The starting design was a 119-residue nanobody that sat against a largely helical patch of the energy transducer TonB from Mesorhizobium. All structures and binding effects described here were predicted by computation, and none was measured.

Target sequence: MADEKRGTADGEDRSAQAASKGKRQKEAGTAAEDNYRGDVFRKLGSVNRTLPPSLQLAARNNAVVTFVIGRKGNINELRILETSGSAAFDQAALGIVRKAAPFPPIPPQAANANLEFETEIGPF

Starting nanobody: QVQLVESGGGLVQAGGSLRLSCAASGSISKIFIMGWYRQAPGKQRELVAAIANDGVTRYADSVKGRFTISRDNAKNTVYLQMNSLKPGDTAVYYCNLIQILDDGTEDYWGQGTQVTVSS

Folding the sequences together gives this model.
């Protein structure tokens, strides 16, 4: 526990392939991004998303929420992409995404420093 | 803090009418929904009618055409006009207010008022 390598479990992959470092870093960045997207959706799924029946009944459609997560896991953008037809439901849907914040930080191996997401929220 | 006070419940014969009132007081957000739920003994609480702060209404299928929800914005009061009552409408009726905040919702309930429809 006195070493700096306790922050990373897989040091071997980073040091093993000097000749293919650029390709491996690019492939690792893609895999890291895919894993990160999974983590984000798992965190969204872990938040209590149950909305009261009166609010669910107000929706005519599912809301589609779009959001952008920055490097630190902060939400940089959050808006309704497709309305449910209910302002109250739409605001509650945005609240669900805010409740999941802050998200985990985007791993440094990921190629992009900002990642865009969409999620459907609603009773349908 | 929001407080809800229901009134207007009672005993009525089948085919009769009742009007329930629910006055809301306290700090109410700009976006909210008020509604009526009911619970008969041994049954789950069910939504009867809801009205959003913009006036949009929704009804359970079992009460459409018989019940009307309305609101007096000046008094933050909602009403449930119940016509053509049936014994199956017998339940405790609860007023509900849901206010929408930036990162969630807050749920408020009245104490309930008994409606009993005799055959």
């Amino acid at each position: 526990m006195a070493d700096e390598k306790r922050g990373t479990a897989d040091g071997e992959d980073r040091s093993a392939q000097a000749a293919s470092k650029g390709k491996r870093q690019k492939e690792a960045g893609t895999a890291a991004e895919d894993n990160y997207r999974g983590d984000v959706f798992r965190k969204l799924g872990s938040v209590n998303r149950t909305l009261p029946p009166s609010l669910q009944l107000a929706a005519r459609n599912n809301a589609v929420v779009t959001f952008v997560i920055g490097r630190k896991g902060n939400i940089n953008e959050l808006r309704i992409l497709e309305t449910s037809g209910s302002a109250a439901f739409d605001q509650a849907a945005l609240g669900i995404v805010r409740k999941a914040a802050p998200f985990p930080p985007i791993p440094p191996q990921a190629a992009n420093a900002n990642l865009e997401f969409e999620t459907e929220i609603g009773p349908f | 803090q929001v407080q809800l006070v229901e009134s207007g419940g009672g005993l009525v014969q089948a085919g009769g009418s009742l009007r329930l009132s629910c006055a809301a007081s306290g700090s109410i957000s700009k976006i909210f929904i008020m509604g009526w739920y009911r619970q008969a003994p041994g049954k789950q609480r069910e939504l009867v009618a809801a009205i959003a702060n913009d006036g949009v209404t929704r009804y359970a299928d079992s009460v459409k055409g018989r019940f009307t929800i309305s609101r007096d914005n000046a008094k933050n009061t909602v009403y449930l006009q119940m016509n053509s009552l049936k014994p199956g409408d017998t339940a405790v009726y609860y007023c509900n207010l849901i206010q929408i905040l930036d990162d969630g919702t807050e749920d408020y309930w009245g104490q309930g008022t008994q409606v009993t429809v005799s055959s």

Numbering runs sequentially along each chain and follows no antibody scheme. The nanobody's framework met one stretch of the target: Y37 lay on P53 and S54 and hydrogen-bonded to the S54 backbone, while L47 touched S54 and L57. From CDR2, R58 hydrogen-bonded to the backbone of target L57 and A58, close to the like charge of target R60.

In CDR1, I31 rested on target A88 and Q91, and I33 on S54, L55 and A88. CDR3 placed I98 against target P52 and I100 against L55, Q91 and A92, while D102 made a backbone hydrogen bond with target R98.

The first mutant carried I100W, D102Q and D103Y, all in CDR3. Besides the contacts of I100 and D102, this involved D103, which only grazed target G95, R98 and K99. Predicted binding was weaker, and no reliable pose emerged. The indole may have been too large for the isoleucine's site, and two negative charges had gone from beside a basic patch, but these effects could not be separated.

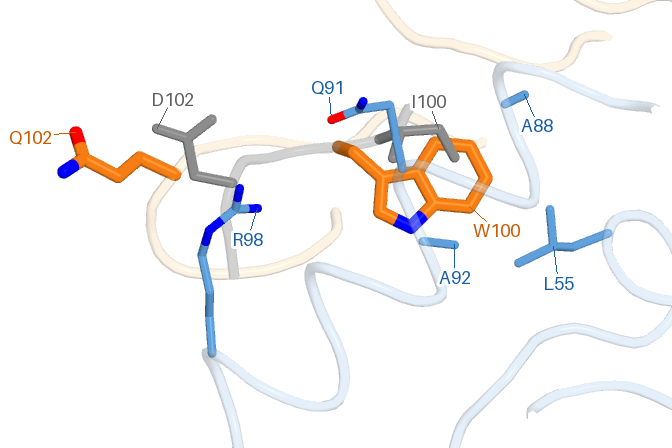
I100W and D102Q near target L55, A88, Q91, A92 and R98, with old side chains gray, new ones orange and target residues blue. Dashes in these pictures mark polar contacts in a single prediction; the text goes by what most predictions agree on, which may be fewer bonds.

The second mutant combined A52I, I98V and D102E. A52 in CDR2 had no consistent contact, I98 lay on target P52, and D102 bonded to target R98. The modelled interaction got stronger, and this became the running best. I52 reached target A58, V98 stayed on P52, and E102 kept the backbone hydrogen bond. Added nonpolar contact, an easier fit at the proline or a longer acidic side chain could each have helped.

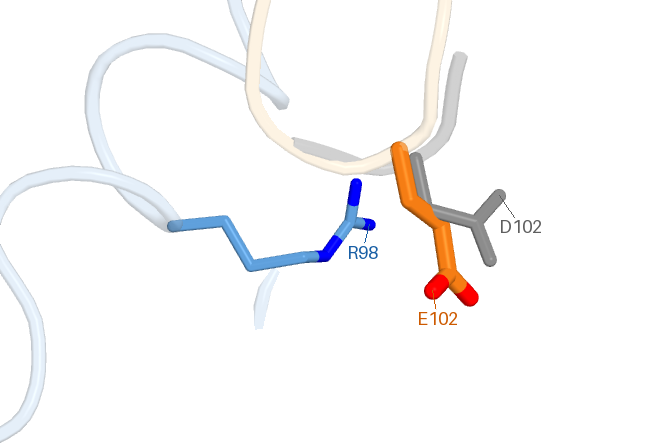
D102E beside target R98.

Next came I33K, I52V and D107S. I33 had been resting on target S54 and L55, I52 on A58, and D107 in CDR3 just brushed P52. The combination was predicted to be severely damaging, and the nanobody had no dependable placement. Lysine was the likeliest cause, since burying a charge against a leucine is costly, though it was not tested alone.

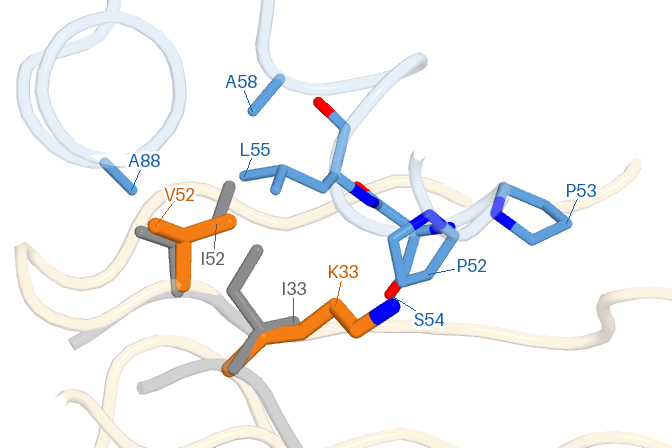
I33K and I52V laid onto the earlier pose, with target P52, P53, S54, L55, A58 and A88.

I100L was then tried by itself, replacing the isoleucine that touched target L55, Q91 and A92. Predicted binding was weaker. The leucine kept Q91 and A92 but traded L55 for A88, and the nanobody's D103 gained contact with target K99. Leucine and isoleucine are the same size and differ in where they branch, so the result suggested that shape mattered here, probably for reaching L55.

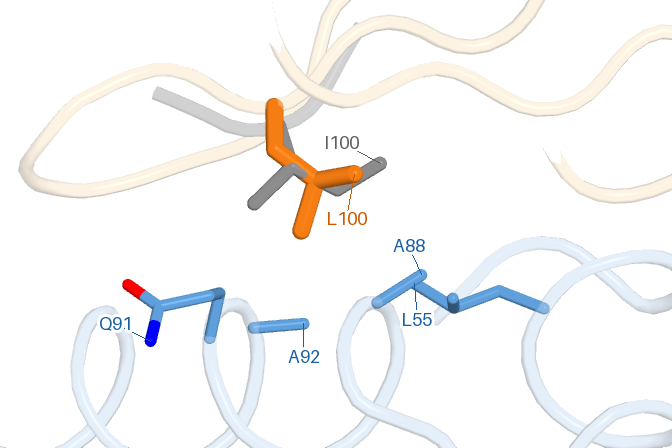
I100L among target L55, A88, Q91 and A92.

Another mutant brought together I33Y, N96V and D103Y. I33 sat on target S54 and L55, whereas the CDR3 residues made only glancing contacts, N96 with S54 and D103 with G95, R98 and K99. The modelled interaction got much weaker, with no trustworthy pose. A tyrosine ring may have crowded the space at position 33, although either other substitution could have contributed.

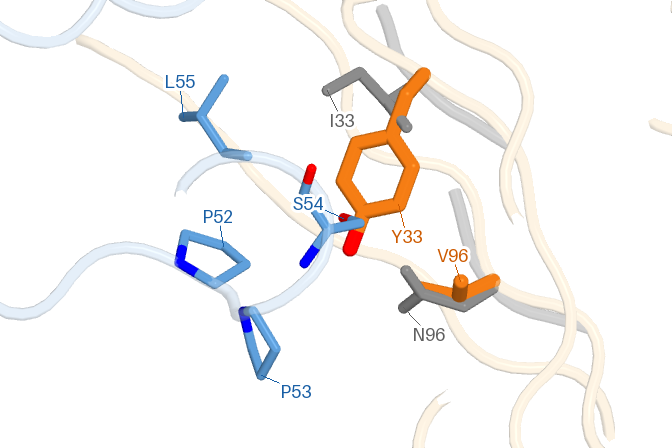
I33Y and N96V overlaid on the earlier pose, near target P52, P53, S54 and L55.

V98I and D103E followed, changing the valine on target P52 and the aspartate at the edge of G95, R98 and K99. This pair was predicted to be damaging. I98 still touched P52, and E103 now lay against target R98. A longer acid reaching an arginine looked attractive, but any benefit was apparently too small to carry the pair.

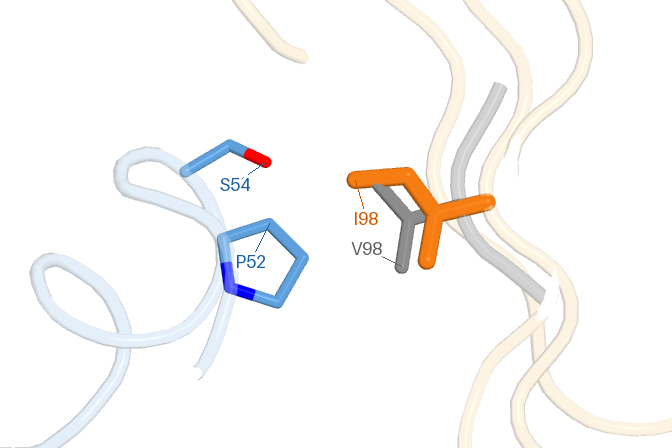
V98I with target P52 and S54.

The next mutant had I52L, G104N and D107N. I52 touched target A58, while in CDR3 G104 skimmed G95 and D107 skimmed P52. These substitutions were predicted to be tolerated, with essentially no change, and the running best stayed as it was. L52 kept A58, N104 had no lasting contact, and N107 remained marginal. The nanobody's D103 picked up target R98 and its T105 picked up P52, without a net gain. These peripheral positions seemed fairly permissive.

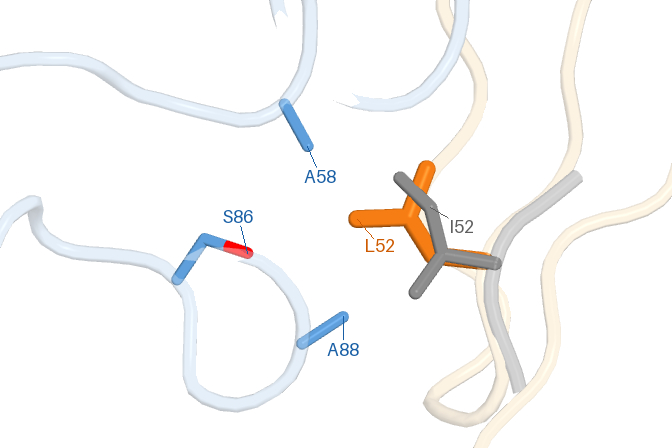
I52L near target A58, S86 and A88.

V98I was also tested alone, restoring the original residue where valine met target P52. Predicted binding was weaker. The isoleucine touched the same proline, so the contacts did not explain the difference, though its extra carbon may have been awkward to fit. This comparison did isolate a preference for valine, which could also account for the V98I and D103E result.

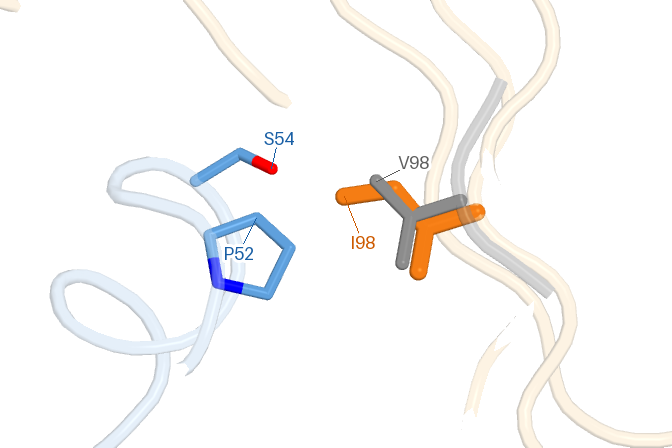
The single substitution V98I beside target P52 and S54.

I100F was then paired with E106A in CDR3. I100 lay on target L55, Q91 and A92, and E106 had no regular partner. The modelled interaction got far weaker, and no convincing pose was found. Since E106 had contributed no steady contact, suspicion fell mainly on the rigid phenyl ring, in a site where even leucine had fitted less well.

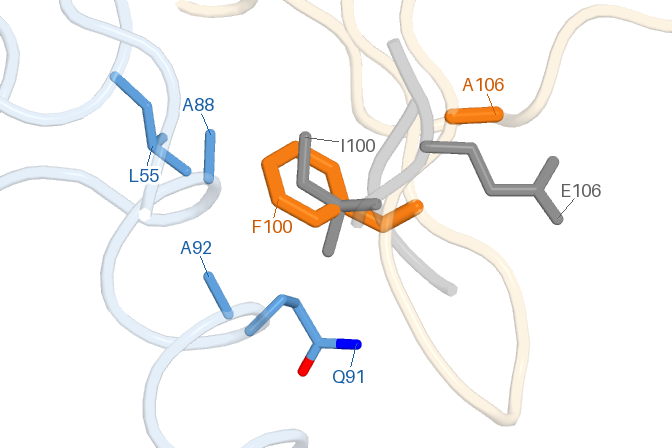
I100F among target L55, A88, Q91 and A92.

I52L, V98I and E102D went in together, at residues touching target A58, P52 and R98 respectively. The set was predicted to be damaging. All three contacts survived, including the backbone hydrogen bond. V98I had already been unfavorable alone and may have been enough, so this said little about glutamate versus aspartate at 102.

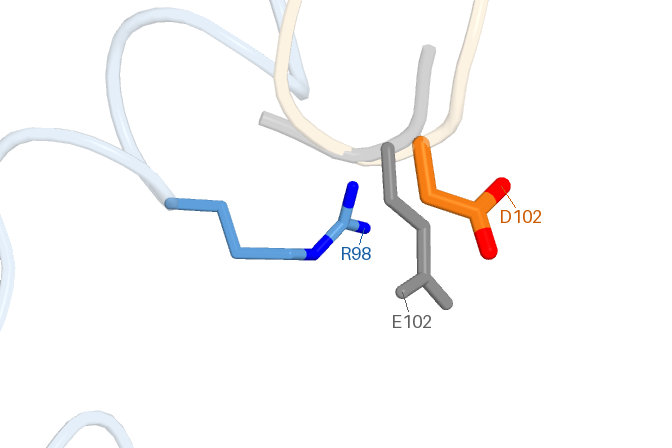
E102D beside target R98.

The following mutant joined I33N with I100L. Both isoleucines touched target L55, with I33 also on S54 and I100 on Q91 and A92. Predicted binding was much weaker, and the pose became uncertain. The drop was larger than for I100L alone, suggesting that a polar amide was a poor replacement for the hydrocarbon at 33.

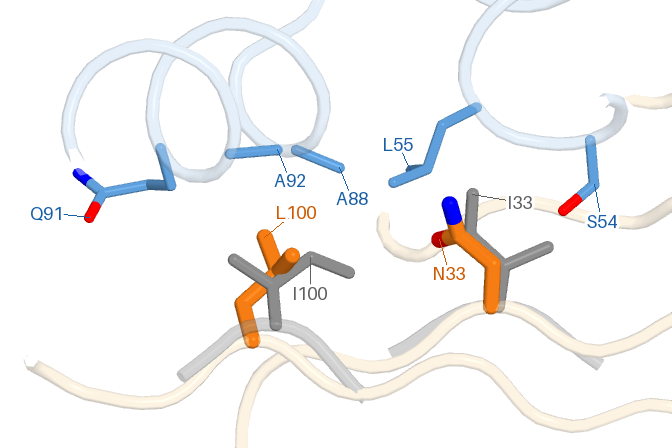
I100L and I33N with target S54, L55, A88, Q91 and A92.

I33M and I100F altered the same two neighbors of target L55. They were predicted to be severely damaging and gave no reliable pose. Both replacements were hydrophobic, so greasiness alone was evidently insufficient. Phenylalanine had already appeared in a much weaker prediction, however, which left the effect of methionine unresolved.

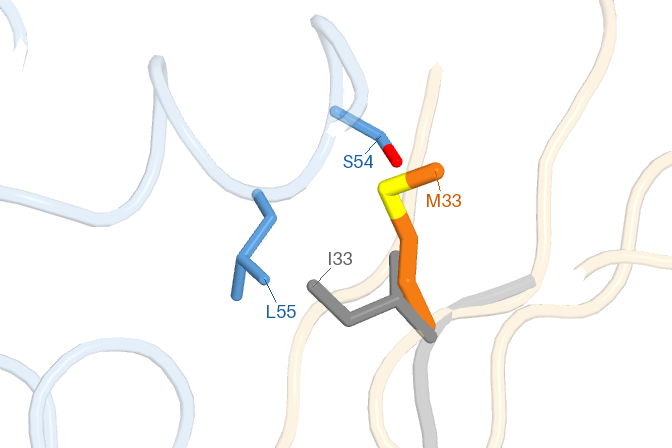
I33M superimposed on the earlier pose, with target S54 and L55.

Then came I31L and I100Y, where I31 had rested on target A88 and Q91, and I100 on L55, Q91 and A92. The modelled interaction got far weaker, and the nanobody could not be placed with confidence. An aromatic at 100 had again accompanied loss of the pose, making tyrosine the likelier cause.

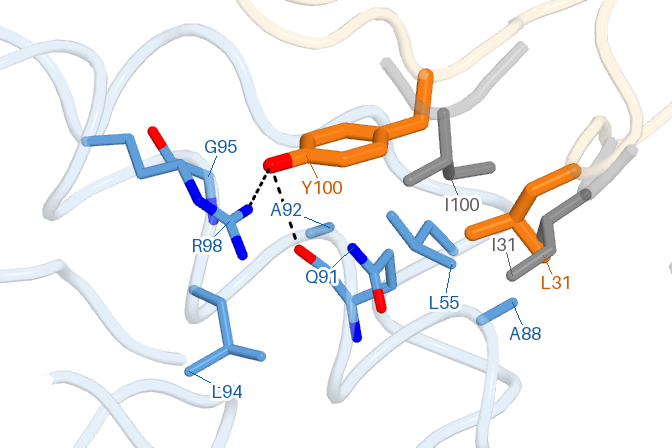
I100Y and I31L near target L55, A88, Q91, A92, L94, G95 and R98.

I52A and D107E were tried next, removing the side chain that met target A58 and lengthening the one that brushed P52. Predicted binding was stronger, and this mutant became the running best, carrying I98V, D102E and D107E relative to the start. A52 made no steady contact, while E107 now lay properly against target P52. The extra methylene may have supplied useful reach, although neither substitution was isolated. The contact from position 52 was evidently dispensable.

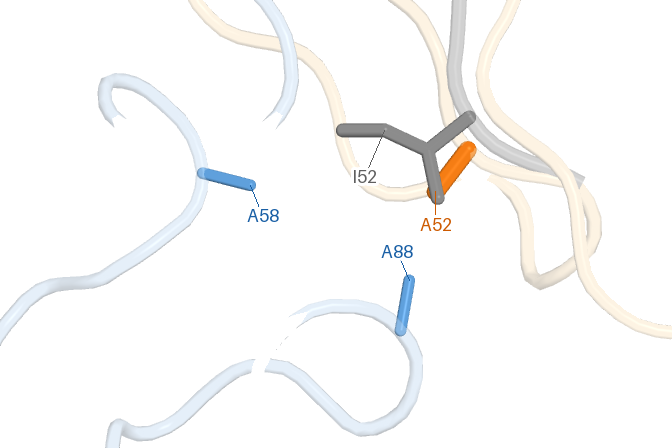
I52A near target A58 and A88.

D103W was made alone, at the aspartate that grazed target G95, R98 and K99. It was predicted to be tolerated, with no clear change, and was not carried forward. The tryptophan only skimmed G95 and K99. This position probably faced enough solvent to accept a large ring without gaining from it.

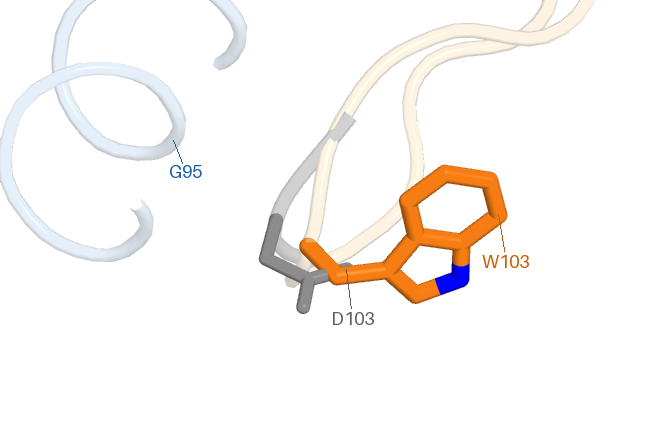
D103W beside target G95.

Another mutant combined I33Y and I100E. In the running best, I33 touched target S54, L55 and A88, and I100 touched L55, A88, Q91 and A92. Predicted binding was far weaker, with no credible pose. Added bulk at 33 and a carboxylate in the mostly nonpolar site at 100 were both plausible causes.

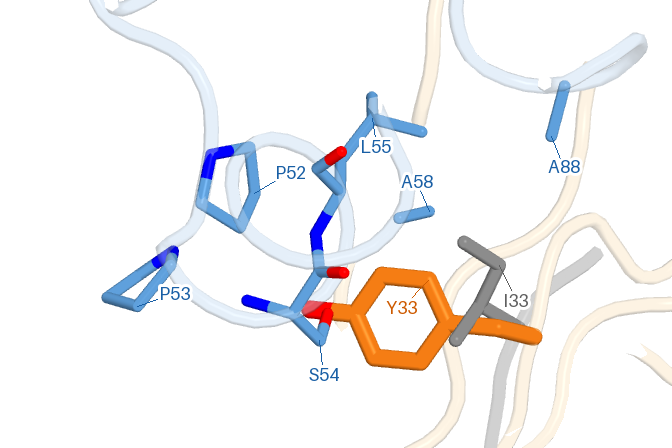
I33Y laid onto the earlier pose, with target P52, P53, S54, L55, A58 and A88.

I31W changed only the CDR1 isoleucine on target A88 and Q91. It was predicted to be advantageous and became the running best. The tryptophan kept Q91 and met A87 instead of A88, and the nanobody's I33 also lost its A88 contact. The small alanines on this helix probably left room for a broad ring to lie against the surface.

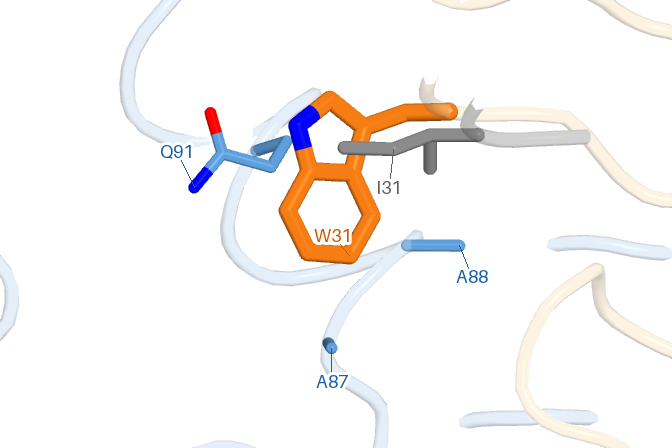
I31W against target A87, A88 and Q91.

A52I and I100L were then combined. A52 had no steady partner, and I100 touched target L55, Q91 and A92. The modelled interaction got much weaker. I52 regained target A58, but L100 touched only A88, which W31 also picked up. Elsewhere, the nanobody's Y37 lost target P53, and its R58 no longer packed against A58 and R60. Such scattered changes suggested that the whole nanobody had shifted, perhaps because leucine again failed to hold L55.

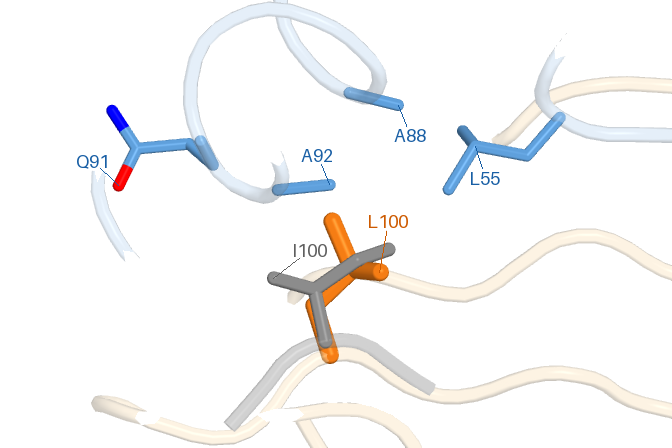
I100L with target L55, A88, Q91 and A92.

The best design overall was therefore the mutant that introduced I31W, which also carried I98V, D102E and D107E. Its predicted binding was far stronger than that of the start, although confidence in the modelled interface was only moderate.

Final nanobody: QVQLVESGGGLVQAGGSLRLSCAASGSISKWFIMGWYRQAPGKQRELVAAIANDGVTRYADSVKGRFTISRDNAKNTVYLQMNSLKPGDTAVYYCNLVQILEDGTEEYWGQGTQVTVSS

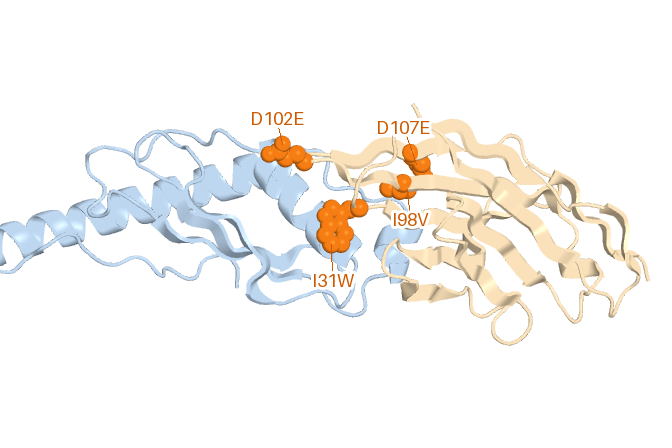
The whole final complex, with the target pale blue, the nanobody pale orange and side chains that differ from the start as orange spheres.

For this target, the predictions favored compact, β-branched hydrophobic side chains around target L55 and P52: isoleucine at nanobody positions 33 and 100, and valine at 98. Single substitutions supported isoleucine over leucine at 100, valine over isoleucine at 98, and tryptophan at 31, against target A87 and Q91. The case for I33 rested on combined mutants.

The favored design also placed E102 and D103 by target R98 and K99, and E107 on P52, though neither glutamate was tested alone and D103 was replaceable. Position 52 needed no more than alanine. Y37, L47 and R58 held the target stretch from P53 to R60, but were never varied. What the predictions argued most against was disturbing the two isoleucines on L55, since every mutant with an aromatic, polar or charged residue at 33 or 100 lost its pose.